# Antibody Fv variants against ribosomal protein bL21

The binder, an antibody Fv, covers a surface of bacterial large ribosomal subunit protein bL21 formed by an exposed loop, the strands flanking it and parts of neighbouring strands.

Target sequence: MYAIIKTGGKQYRVEENAIIEIEQLSAGKGDEVRLDVMLLGTDEGVKIGTPLVQGAQVIGKVLDHFRGEKINGFTYKSKKNIQRHFGHRQSLSRVKIEKIEVGK

Starting Fv: VH: EVQLVESGAEVKKPGSSVKVSCKASGGSFRDSAISWVRQAPGQGLEWMGRIVVNSGSTRYAQKFQGRVTITADESTSTAYMELSSLRSEDTAVYYCARKMYSDDGKDEIYWGQGTTVTVSS VL: QSALTQPASVSGSLGQSVTISCTGTSSDVENLDDVSWYQQHPGKAPNLMIYDDDRASGVSNRFSGSKSGNTASLTISGLQAEDEADYYCSSYTKSGNDVFGGGTKLTVL

Computed backbone of the complex, before any changes:
């Protein structure tokens, strides 16, 4: 069983016990969070949300917060003046998927 | 604009309870974590606990475990902190602090104005 | 006694730099996580200055945060009269609680 969740404006395919790196959450280290379910894949088929799957929820646990690798703003402009632009770090949360629940 | 407005000052007797409210405006309340922090006269900041609004998950400092209850009401965008079995040493200013993140991944922490709770006979 | 140790006071002259330290003093905070720095003027609520290594919105680039080992530092350059305030660090503990340092009173001479 898997879910497509939406958080921080992005979607992630997750299964129970997966560890994902997502846009930083306001929850603190060790906190439980509830993540929105856009789609739920089961042995009985796929449930598609409109926009959310009714009664479904994904329970995650925040493991830590960290900074992503610095990204120069123009690194995709290879061989140009990219090295003169300063880096920017993305704030991320590492989350363990504890449970995918169907219905409440 | 993000704002946190706390309830008014309270004078309480020992053994009673107090419930402080923290009404949030701006941003997505559901995506917030709300901490409660107190400051006794002339003292530093002391973390009491927090709630993750969307899950209802709470965490309390050991010192307050069993006396503090933190709740949130999404329909009114309001968090609450209730402290029971009040003693004179609970006299302090009680702050709510709201942690959010912006779309560009910056951390934002906003504070209420503080609620003075005085515990005296 | 806080698990995060700050000096009780620091002072500096106008235009100079000062550094306020924040050191984890127990196994529960020996690896500082997501250190925050707050400024508090008398009678006011605290304001976030630094979260980790980022300045909060609207905070002058005179304020910077750093971390080395079990010590975080707040550096204030170009010291101004309005920088006189109390400063607190905060971190997550291993158990996931928050903890504040004891606070540092900054005096501008």
């Amino acid at each position: 069983m898997y879910a497509i969740i939406k958080t921080g404006g992005k979607q992630y395919r997750v299964e129970e016990n997966a560890i994902i790196e997502i846009e930083q959450l306001s929850a603190g280290k060790g906190d439980e969070v509830r993540l929105d379910v856009m789609l739920l894949g089961t042995d009985e088929g796929v449930k598609i949300g409109t926009p959310l799957v009714q009664g479904a929820q994904v329970i995650g646990k925040v493991l830590d917060h960290f900074r992503g690798e610095k990204i120069n703003g123009f690194t995709y402009k290879s061989k140009k003046n990219i090295q003169r632009h300063f880096g920017h770090r993305q704030s991320l949360s590492r989350v363990k998927i504890e449970k995918i629940e169907v219905g409440k | 604009e993000v704002q946190l407005v706390e309830s008014g000052a309270e004078v309480k007797k020992p053994g009673s309870s107090v419930k402080v409210s923290c009404k949030a405006s701006g941003g997505s309340f559901r995506d917030s974590a709300i901490s409660w922090v107190r400051q006794a006269p002339g003292q530093g900041l002391e973390w009491m606990g927090r709630i993750v609004v969307n899950s209802g998950s709470t965490r309390y400092a050991q010192k307050f475990q069993g006396r503090v209850t933190i709740t949130a009401d999404e329909s009114t965008s309001t968090a609450y902190m209730e402290l029971s079995s009040l003693r004179s040493e609970d006299t302090a200013v009680y702050y709510c602090a709201r942690k959010m993140y912006s779309d560009d991944g910056k951390d934002e922490i906003y504070w209420g104005q503080g609620t003075t709770v005085t515990v005296s006979s | 006694q806080s698990a995060l140790t700050q000096p009780a006071s620091v002072s500096g002259s106008l235009g100079q730099s000062v550094t306020i330290s924040c050191t984890g003093t127990s196994s529960d905070v020996e690896n500082l996580d997501d250190v925050s720095w707050y400024q508090q003027h008398p009678g006011k609520a605290p304001n976030l200055m630094i979260y980790d290594d980022d300045r909060a919105s609207g905070v002058s680039n005179r304020f910077s945060g750093s971390k080395s080992g079990n010590t975080a530092s707040l550096t204030i350059s170009g010291l101004q009269a309005e920088d006189e305030a109390d400063y607190y660090c905060s971190s997550y503990t291993k158990s996931g609680n928050d903890v504040f340092g004891g606070g540092t009173k900054l005096t501008v001479l």

All structures and outcomes here are computed, and none is measured by experiment. Binder residues are marked HC (heavy chain) or LC (light chain), and unmarked residues belong to the target. Numbering is sequential along each chain and follows no antibody scheme.

At the start, the HC lies along the target from Q24 to D36, while the LC meets G28, K29, H65, R67 and R89. Each design is made from, and compared with, the best design so far, called the parent.

## Design 1: HC R30K and HC R50G

HC R30K with HC R50G is inferior to the parent by the score. In the parent, HC R30 forms a salt bridge with D36, while HC R50 pairs with D31, rests against G28 and hydrogen-bonds to the K29 backbone. The variant cannot be placed reliably. Glycine could supply none of those side-chain contacts, but either substitution may contribute.

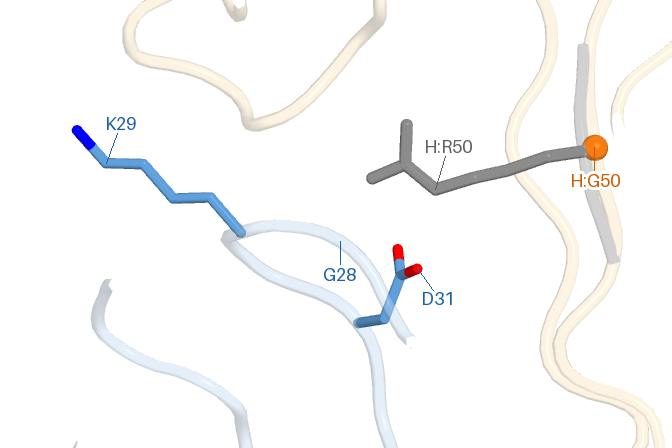
HC R50G is overlaid on the parent's pose near G28, K29 and D31, with the old side chain gray, the new residue orange and target residues blue. Only one of the repeated predictions is pictured each time, with dashes for its possible hydrogen bonds; the text goes by what most predictions agree on, which may be fewer bonds.

## Design 2: HC N54T and HC D104S

Combining HC N54T and HC D104S gives an inferior score. HC N54 in CDR-H2 makes hydrogen bonds with R34, whereas HC D104 in CDR-H3 only grazes H88. With no dependable model of the new complex, the cause remains open.

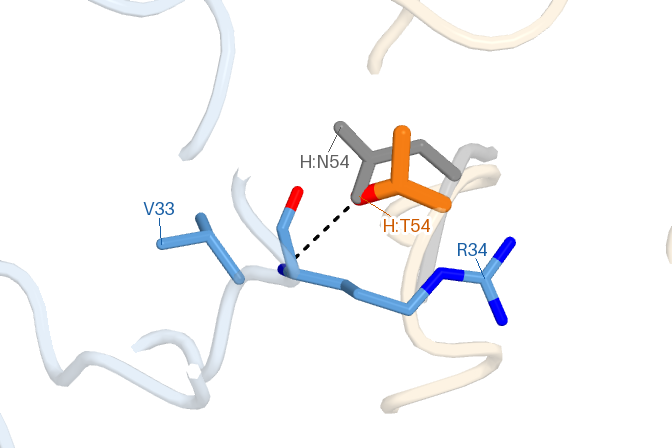
HC N54T is shown beside V33 and R34.

## Design 3: HC R50Y and HC R59S

The score places HC R50Y with HC R59S below the parent. Both CDR-H2 arginines form salt bridges with D31 and hydrogen-bond to the backbone just before it. The variant's binding mode is uncertain, but removing both positive partners of this aspartate plausibly explains the decline.

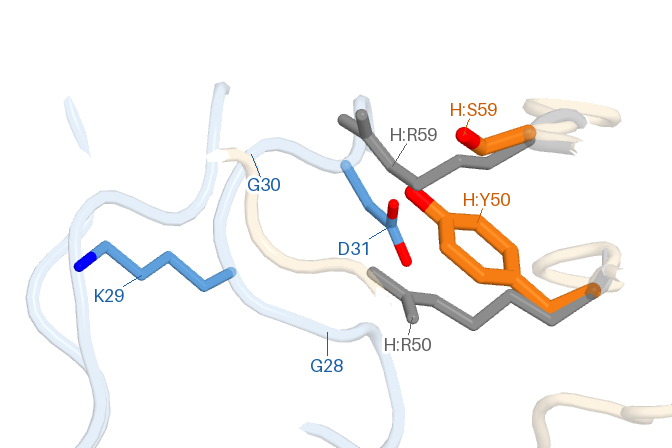
HC R50Y and HC R59S are overlaid on the parent's pose near G28, K29, G30 and D31.

## Design 4: HC Y101K and LC Y92E

HC Y101K with LC Y92E is far superior by the score and becomes the parent. In CDR-H3, HC K101 keeps the tyrosine's packing against Q24 and adds a hydrogen bond to its backbone. In CDR-L3, LC E92 stays against G28, leaves H65, and gains packing and a backbone hydrogen bond at K29.

Flexible polar side chains may reach this exposed backbone more easily than rings do, although the two effects are not separated. Elsewhere, the HC gains contacts with E32 and R34 and loses hydrogen bonds to Q24, S26 and G30.

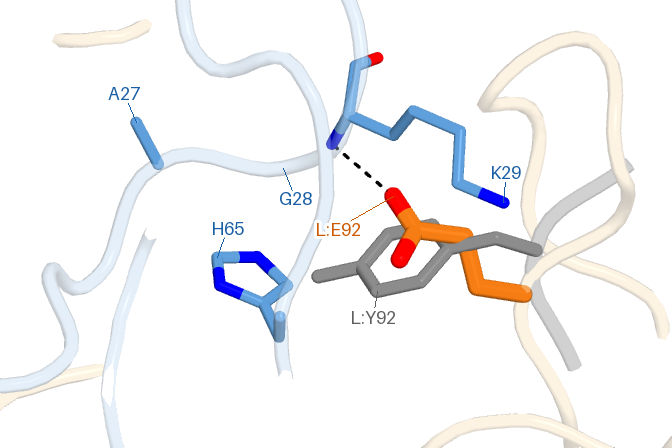
LC Y92E is shown with A27, G28, K29 and H65.

## Design 5: LC D34S and LC S95N

LC D34S and LC S95N leave the score about the same, and neither is kept. LC D34 in CDR-L1 only brushes Q24 and H65, and serine makes no lasting contact. LC position 95 stays at the margin of K29, so there appears to be little to lose at either site.

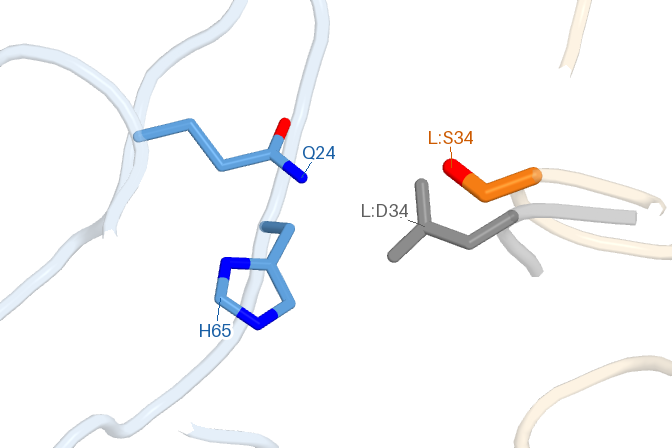
LC D34S is shown near Q24 and H65.

## Design 6: HC V52R and LC G96V

With HC V52R and LC G96V, the design is far inferior by the score. HC V52 in CDR-H2 sits against A27 and D31, while LC G96 in CDR-L3 scarcely reaches K29. A long, charged arginine may not fit the valine's space, but no trustworthy pose is available to check this.

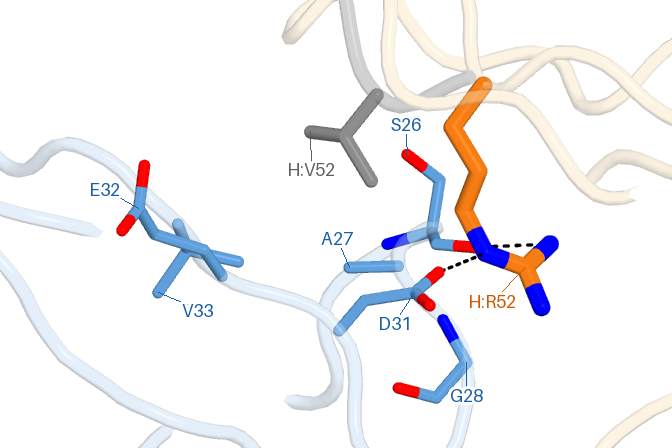
HC V52R is shown with nearby target residues, including A27, D31 and V33.

## Design 7: HC R59E and LC G96E

The pair HC R59E and LC G96E also scores far below the parent. HC R59 pairs with D31, so glutamate would put a like charge beside that aspartate. LC G96 has only a glancing contact with K29. Repulsion is a reasonable inference, though the complex is not confidently modelled and both substitutions may matter.

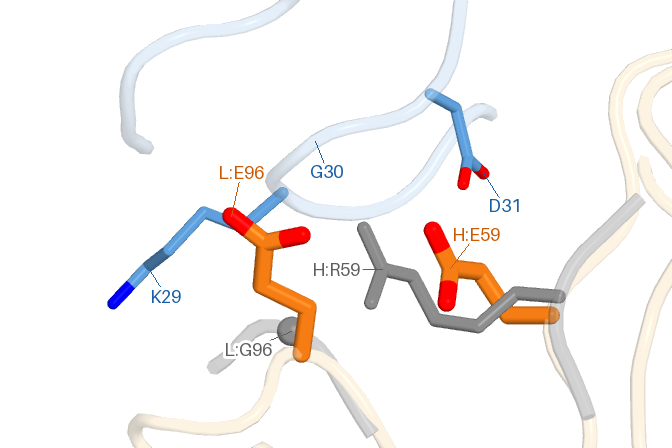
HC R59E and LC G96E are shown with K29, G30 and D31.

## Design 8: HC S57F and LC D34N

HC S57F together with LC D34N is superior by the score, and both are carried forward. In CDR-H2, HC F57 gives up the serine's hydrogen bond to the E32 backbone but lies against D31 as well as E32. LC N34 turns a marginal contact with H65 into packing. HC R59 also regains its bond to the G30 backbone, while HC R50 leaves G28. Broader packing at either substituted site may underlie the gain.

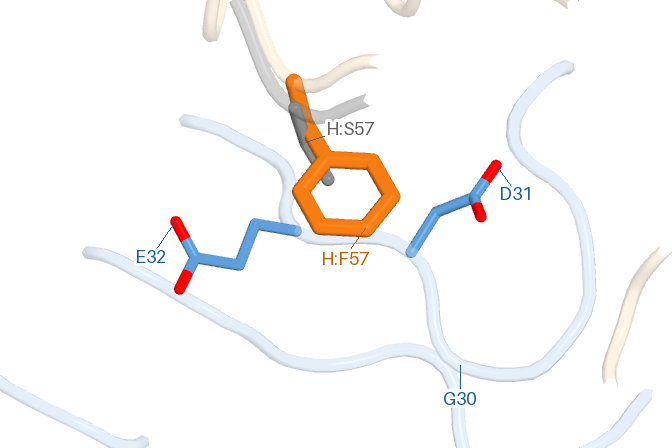
HC S57F is shown beside G30, D31 and E32.

## Design 9: HC N54S and LC Y51F

HC N54S with LC Y51F scores level with the parent, which is retained. HC S54 keeps the asparagine's hydrogen bonds with R34 but not its packing, and HC V52 gains contact with V33. In the framework, LC F51 lacks the hydroxyl that bonds to Q24, suggesting that this bond is dispensable.

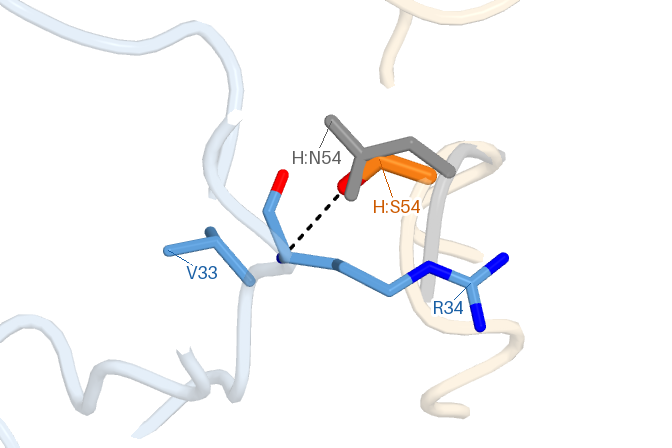
HC N54S is shown with V33 and R34.

## Design 10: HC F57I and LC D53E

A far inferior score follows from HC F57I and LC D53E. HC I57 still touches E32 but no longer D31. In CDR-L2, LC D53 has a salt bridge with R67, whereas the longer glutamate finds no stable partner despite its identical charge. HC N54 also loses packing against R34. Side-chain shape may matter at either substituted position.

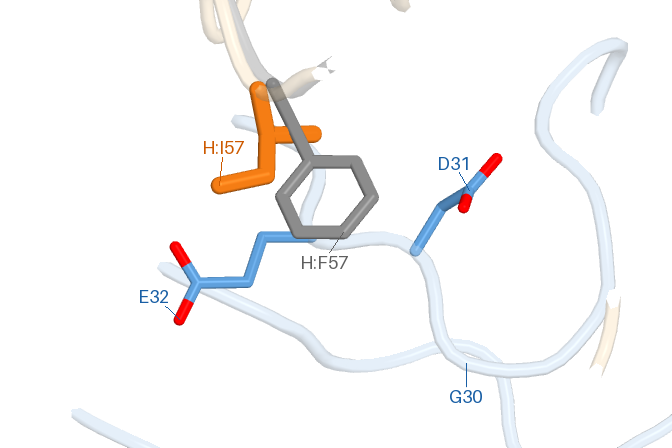
HC F57I is shown with G30, D31 and E32.

## Design 11: HC F57I and LC Y51I

Paired with LC Y51I, HC F57I again gives a far inferior design by the score. The substitutions remove the ring covering D31 and E32 and the hydroxyl bonded to Q24, and no reliable pose emerges. The repeated decline casts suspicion on HC F57I, although it is not tested alone.

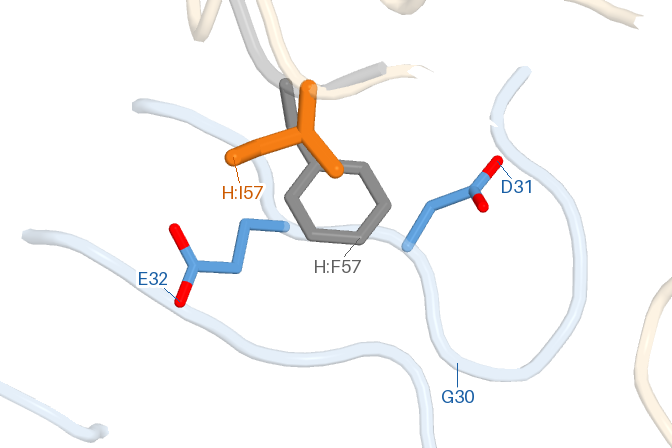
HC F57I is drawn next to G30, D31 and E32.

## Design 12: HC R59Y and HC K99T

HC R59Y plus HC K99T is far inferior to the parent by the score. HC R59 pairs with D31 and bonds to the K29 and G30 backbone, while HC K99 in CDR-H3 packs and hydrogen-bonds at S26. The new contacts are uncertain, but tyrosine cannot form the salt bridge, and threonine may be too short to preserve the packing.

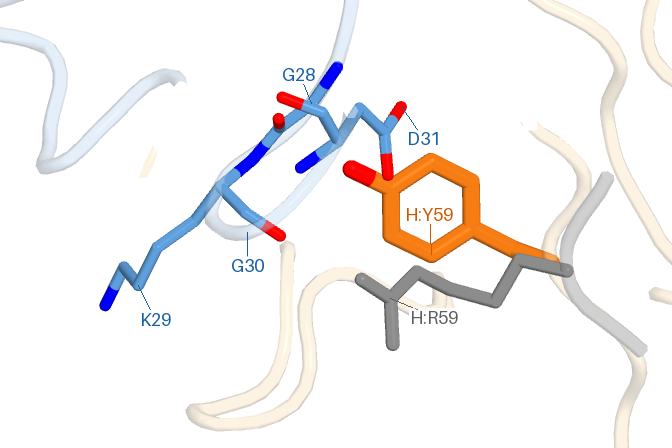
HC R59Y is overlaid on the parent's pose near G28, K29, G30 and D31.

## Design 13: LC N34I and LC Y51L

The score is essentially unchanged by LC N34I and LC Y51L, so the parent stays. LC I34 lies against H65 as asparagine does, while LC L51 loses the bond to Q24. HC D107 gains a hydrogen bond to Q24, perhaps compensating, and LC D33 loses its salt bridge with K29.

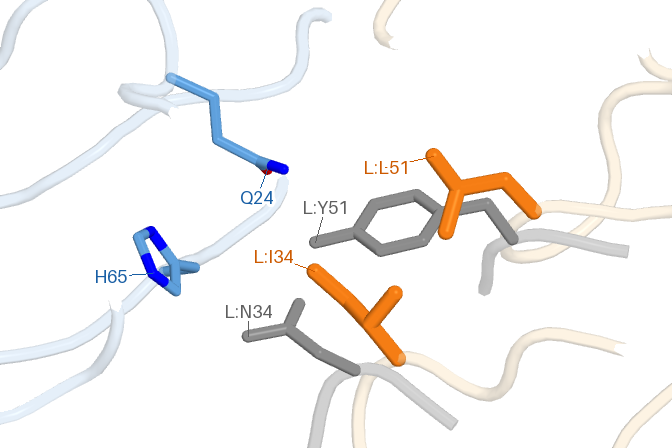
LC N34I and LC Y51L are shown with Q24 and H65.

## Design 14: HC R50Y and LC N34L

Introducing HC R50Y and LC N34L makes the design far inferior by the score. HC Y50 hydrogen-bonds to D31 and rests against it, replacing the arginine's salt bridge. LC L34 preserves the packing with H65. This suggests that a neutral contact with D31 is a poor replacement for a charged one, though an effect of the leucine is not excluded.

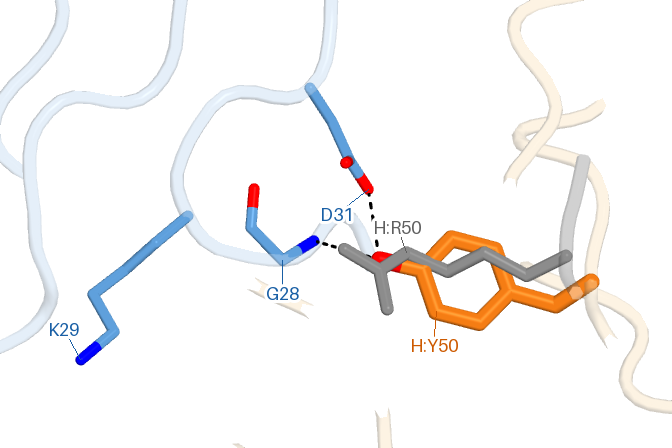
HC R50Y is shown with G28, K29 and D31.

## Design 15: HC D107M and LC D52Q

HC D107M with LC D52Q proves superior by the score and becomes the parent. Where HC D107 in CDR-H3 only skims Q24, methionine settles against both Q24 and S26. In CDR-L2, LC Q52 gives up a salt bridge with R67 and lightly touches Q24 and S91.

HC K101 gains a salt bridge with E23 and packing at Q24, and a backbone hydrogen bond to S26 shifts from HC K99 to HC A33. The added packing and new charge pair may outweigh the lost bridge, but neither substitution can be credited alone.

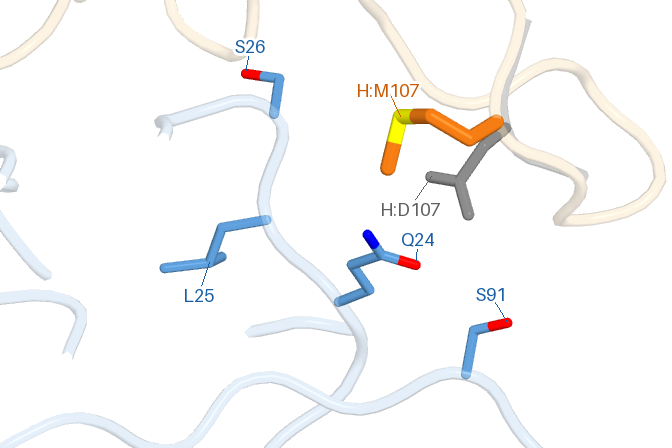
HC D107M is shown with Q24, L25, S26 and S91.

## Design 16: LC T93V and LC G96Y

LC T93V and LC G96Y give a score comparable to the parent's and are not kept. Both original CDR-L3 residues lie at the fringe of K29. LC V93 has no persistent contact, while LC Y96 lies against K29 and G30, so added packing here brings no evident net benefit.

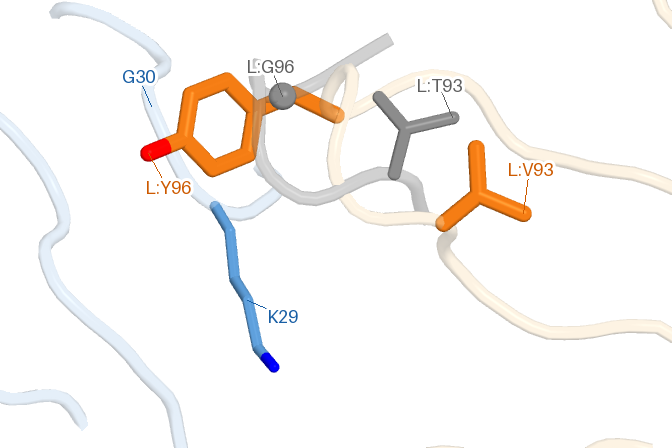
LC G96Y and LC T93V are shown near K29 and G30.

## Design 17: LC Q52L and LC T93Y

With LC Q52L and LC T93Y, the design is neither superior nor inferior by the score, and the parent stands. LC position 52 trades a faint contact with S91 for one with R67 and still grazes Q24. LC position 93 hardly meets K29 with either side chain. Both sites appear peripheral.

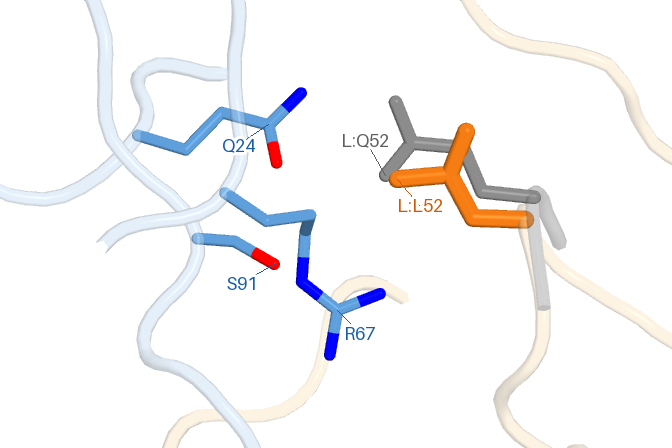
LC Q52L is shown with Q24, R67 and S91.

## Design 18: HC S55D and LC K94Q

HC S55D combined with LC K94Q is inferior by the score. HC S55 in CDR-H2 hydrogen-bonds to the E32 backbone. Aspartate extends the packing from E32 and V33 to R34, but loses that bond and brings a negative charge close to E32. HC N54 also loses its packing against R34. These costs plausibly exceed the value of a new hydrogen bond from LC Q94 to K29.

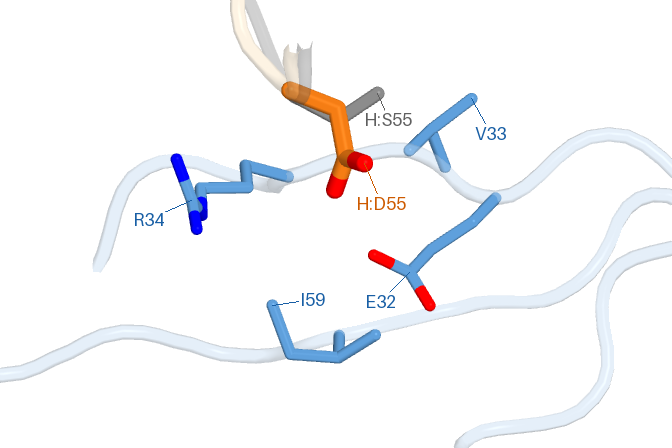
HC S55D is shown with the target's E32, V33, R34 and I59.

## The final design and what the target favors

Design 15 is the best overall and is far superior to the start by the score. It carries HC S57F, HC Y101K, HC D107M, LC D34N, LC D52Q and LC Y92E, and its interface is predicted with confidence.

Final Fv: VH: EVQLVESGAEVKKPGSSVKVSCKASGGSFRDSAISWVRQAPGQGLEWMGRIVVNSGFTRYAQKFQGRVTITADESTSTAYMELSSLRSEDTAVYYCARKMKSDDGKMEIYWGQGTTVTVSS VL: QSALTQPASVSGSLGQSVTISCTGTSSDVENLDNVSWYQQHPGKAPNLMIYQDDRASGVSNRFSGSKSGNTASLTISGLQAEDEADYYCSSETKSGNDVFGGGTKLTVL

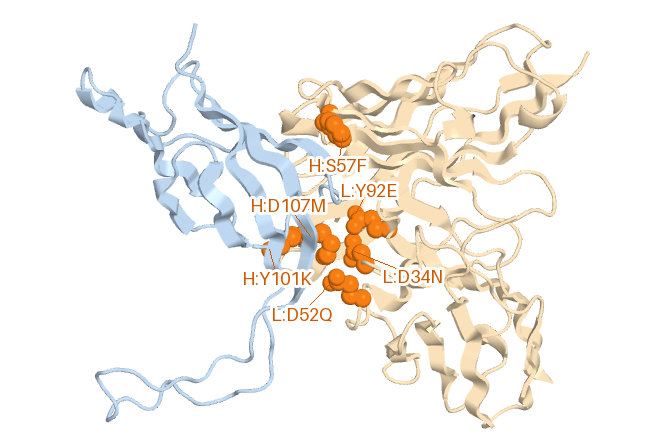
The whole final complex is shown with the target pale blue, the binder pale orange and side chains that differ from the start as orange spheres.

Because the substitutions come in pairs, preferences at single positions are inferences. The predictions favor an interface carried by CDR-H2, with arginines at HC 50 and HC 59 pairing with the target's D31. Around them, they favor a compact hydrophobic residue at HC 52, an aromatic ring at HC 57 across D31 and E32, and small neutral hydrogen-bonding residues along the strand: asparagine or serine at HC 54, and serine at HC 55.

From E23 to S26, the predictions favor long, flexible side chains, with lysines at HC 99 and HC 101 and methionine at HC 107. On the LC, they favor glutamate at LC 92 against the G28–K29 loop and aspartate at LC 53 facing R67. LC positions 34, 52, 93 and 95 appear more permissive.

The predictions argue against removing or reversing the positive charges near D31, placing a bulky charged residue at HC 52, exchanging the HC 57 ring for isoleucine, or putting an acid beside E32.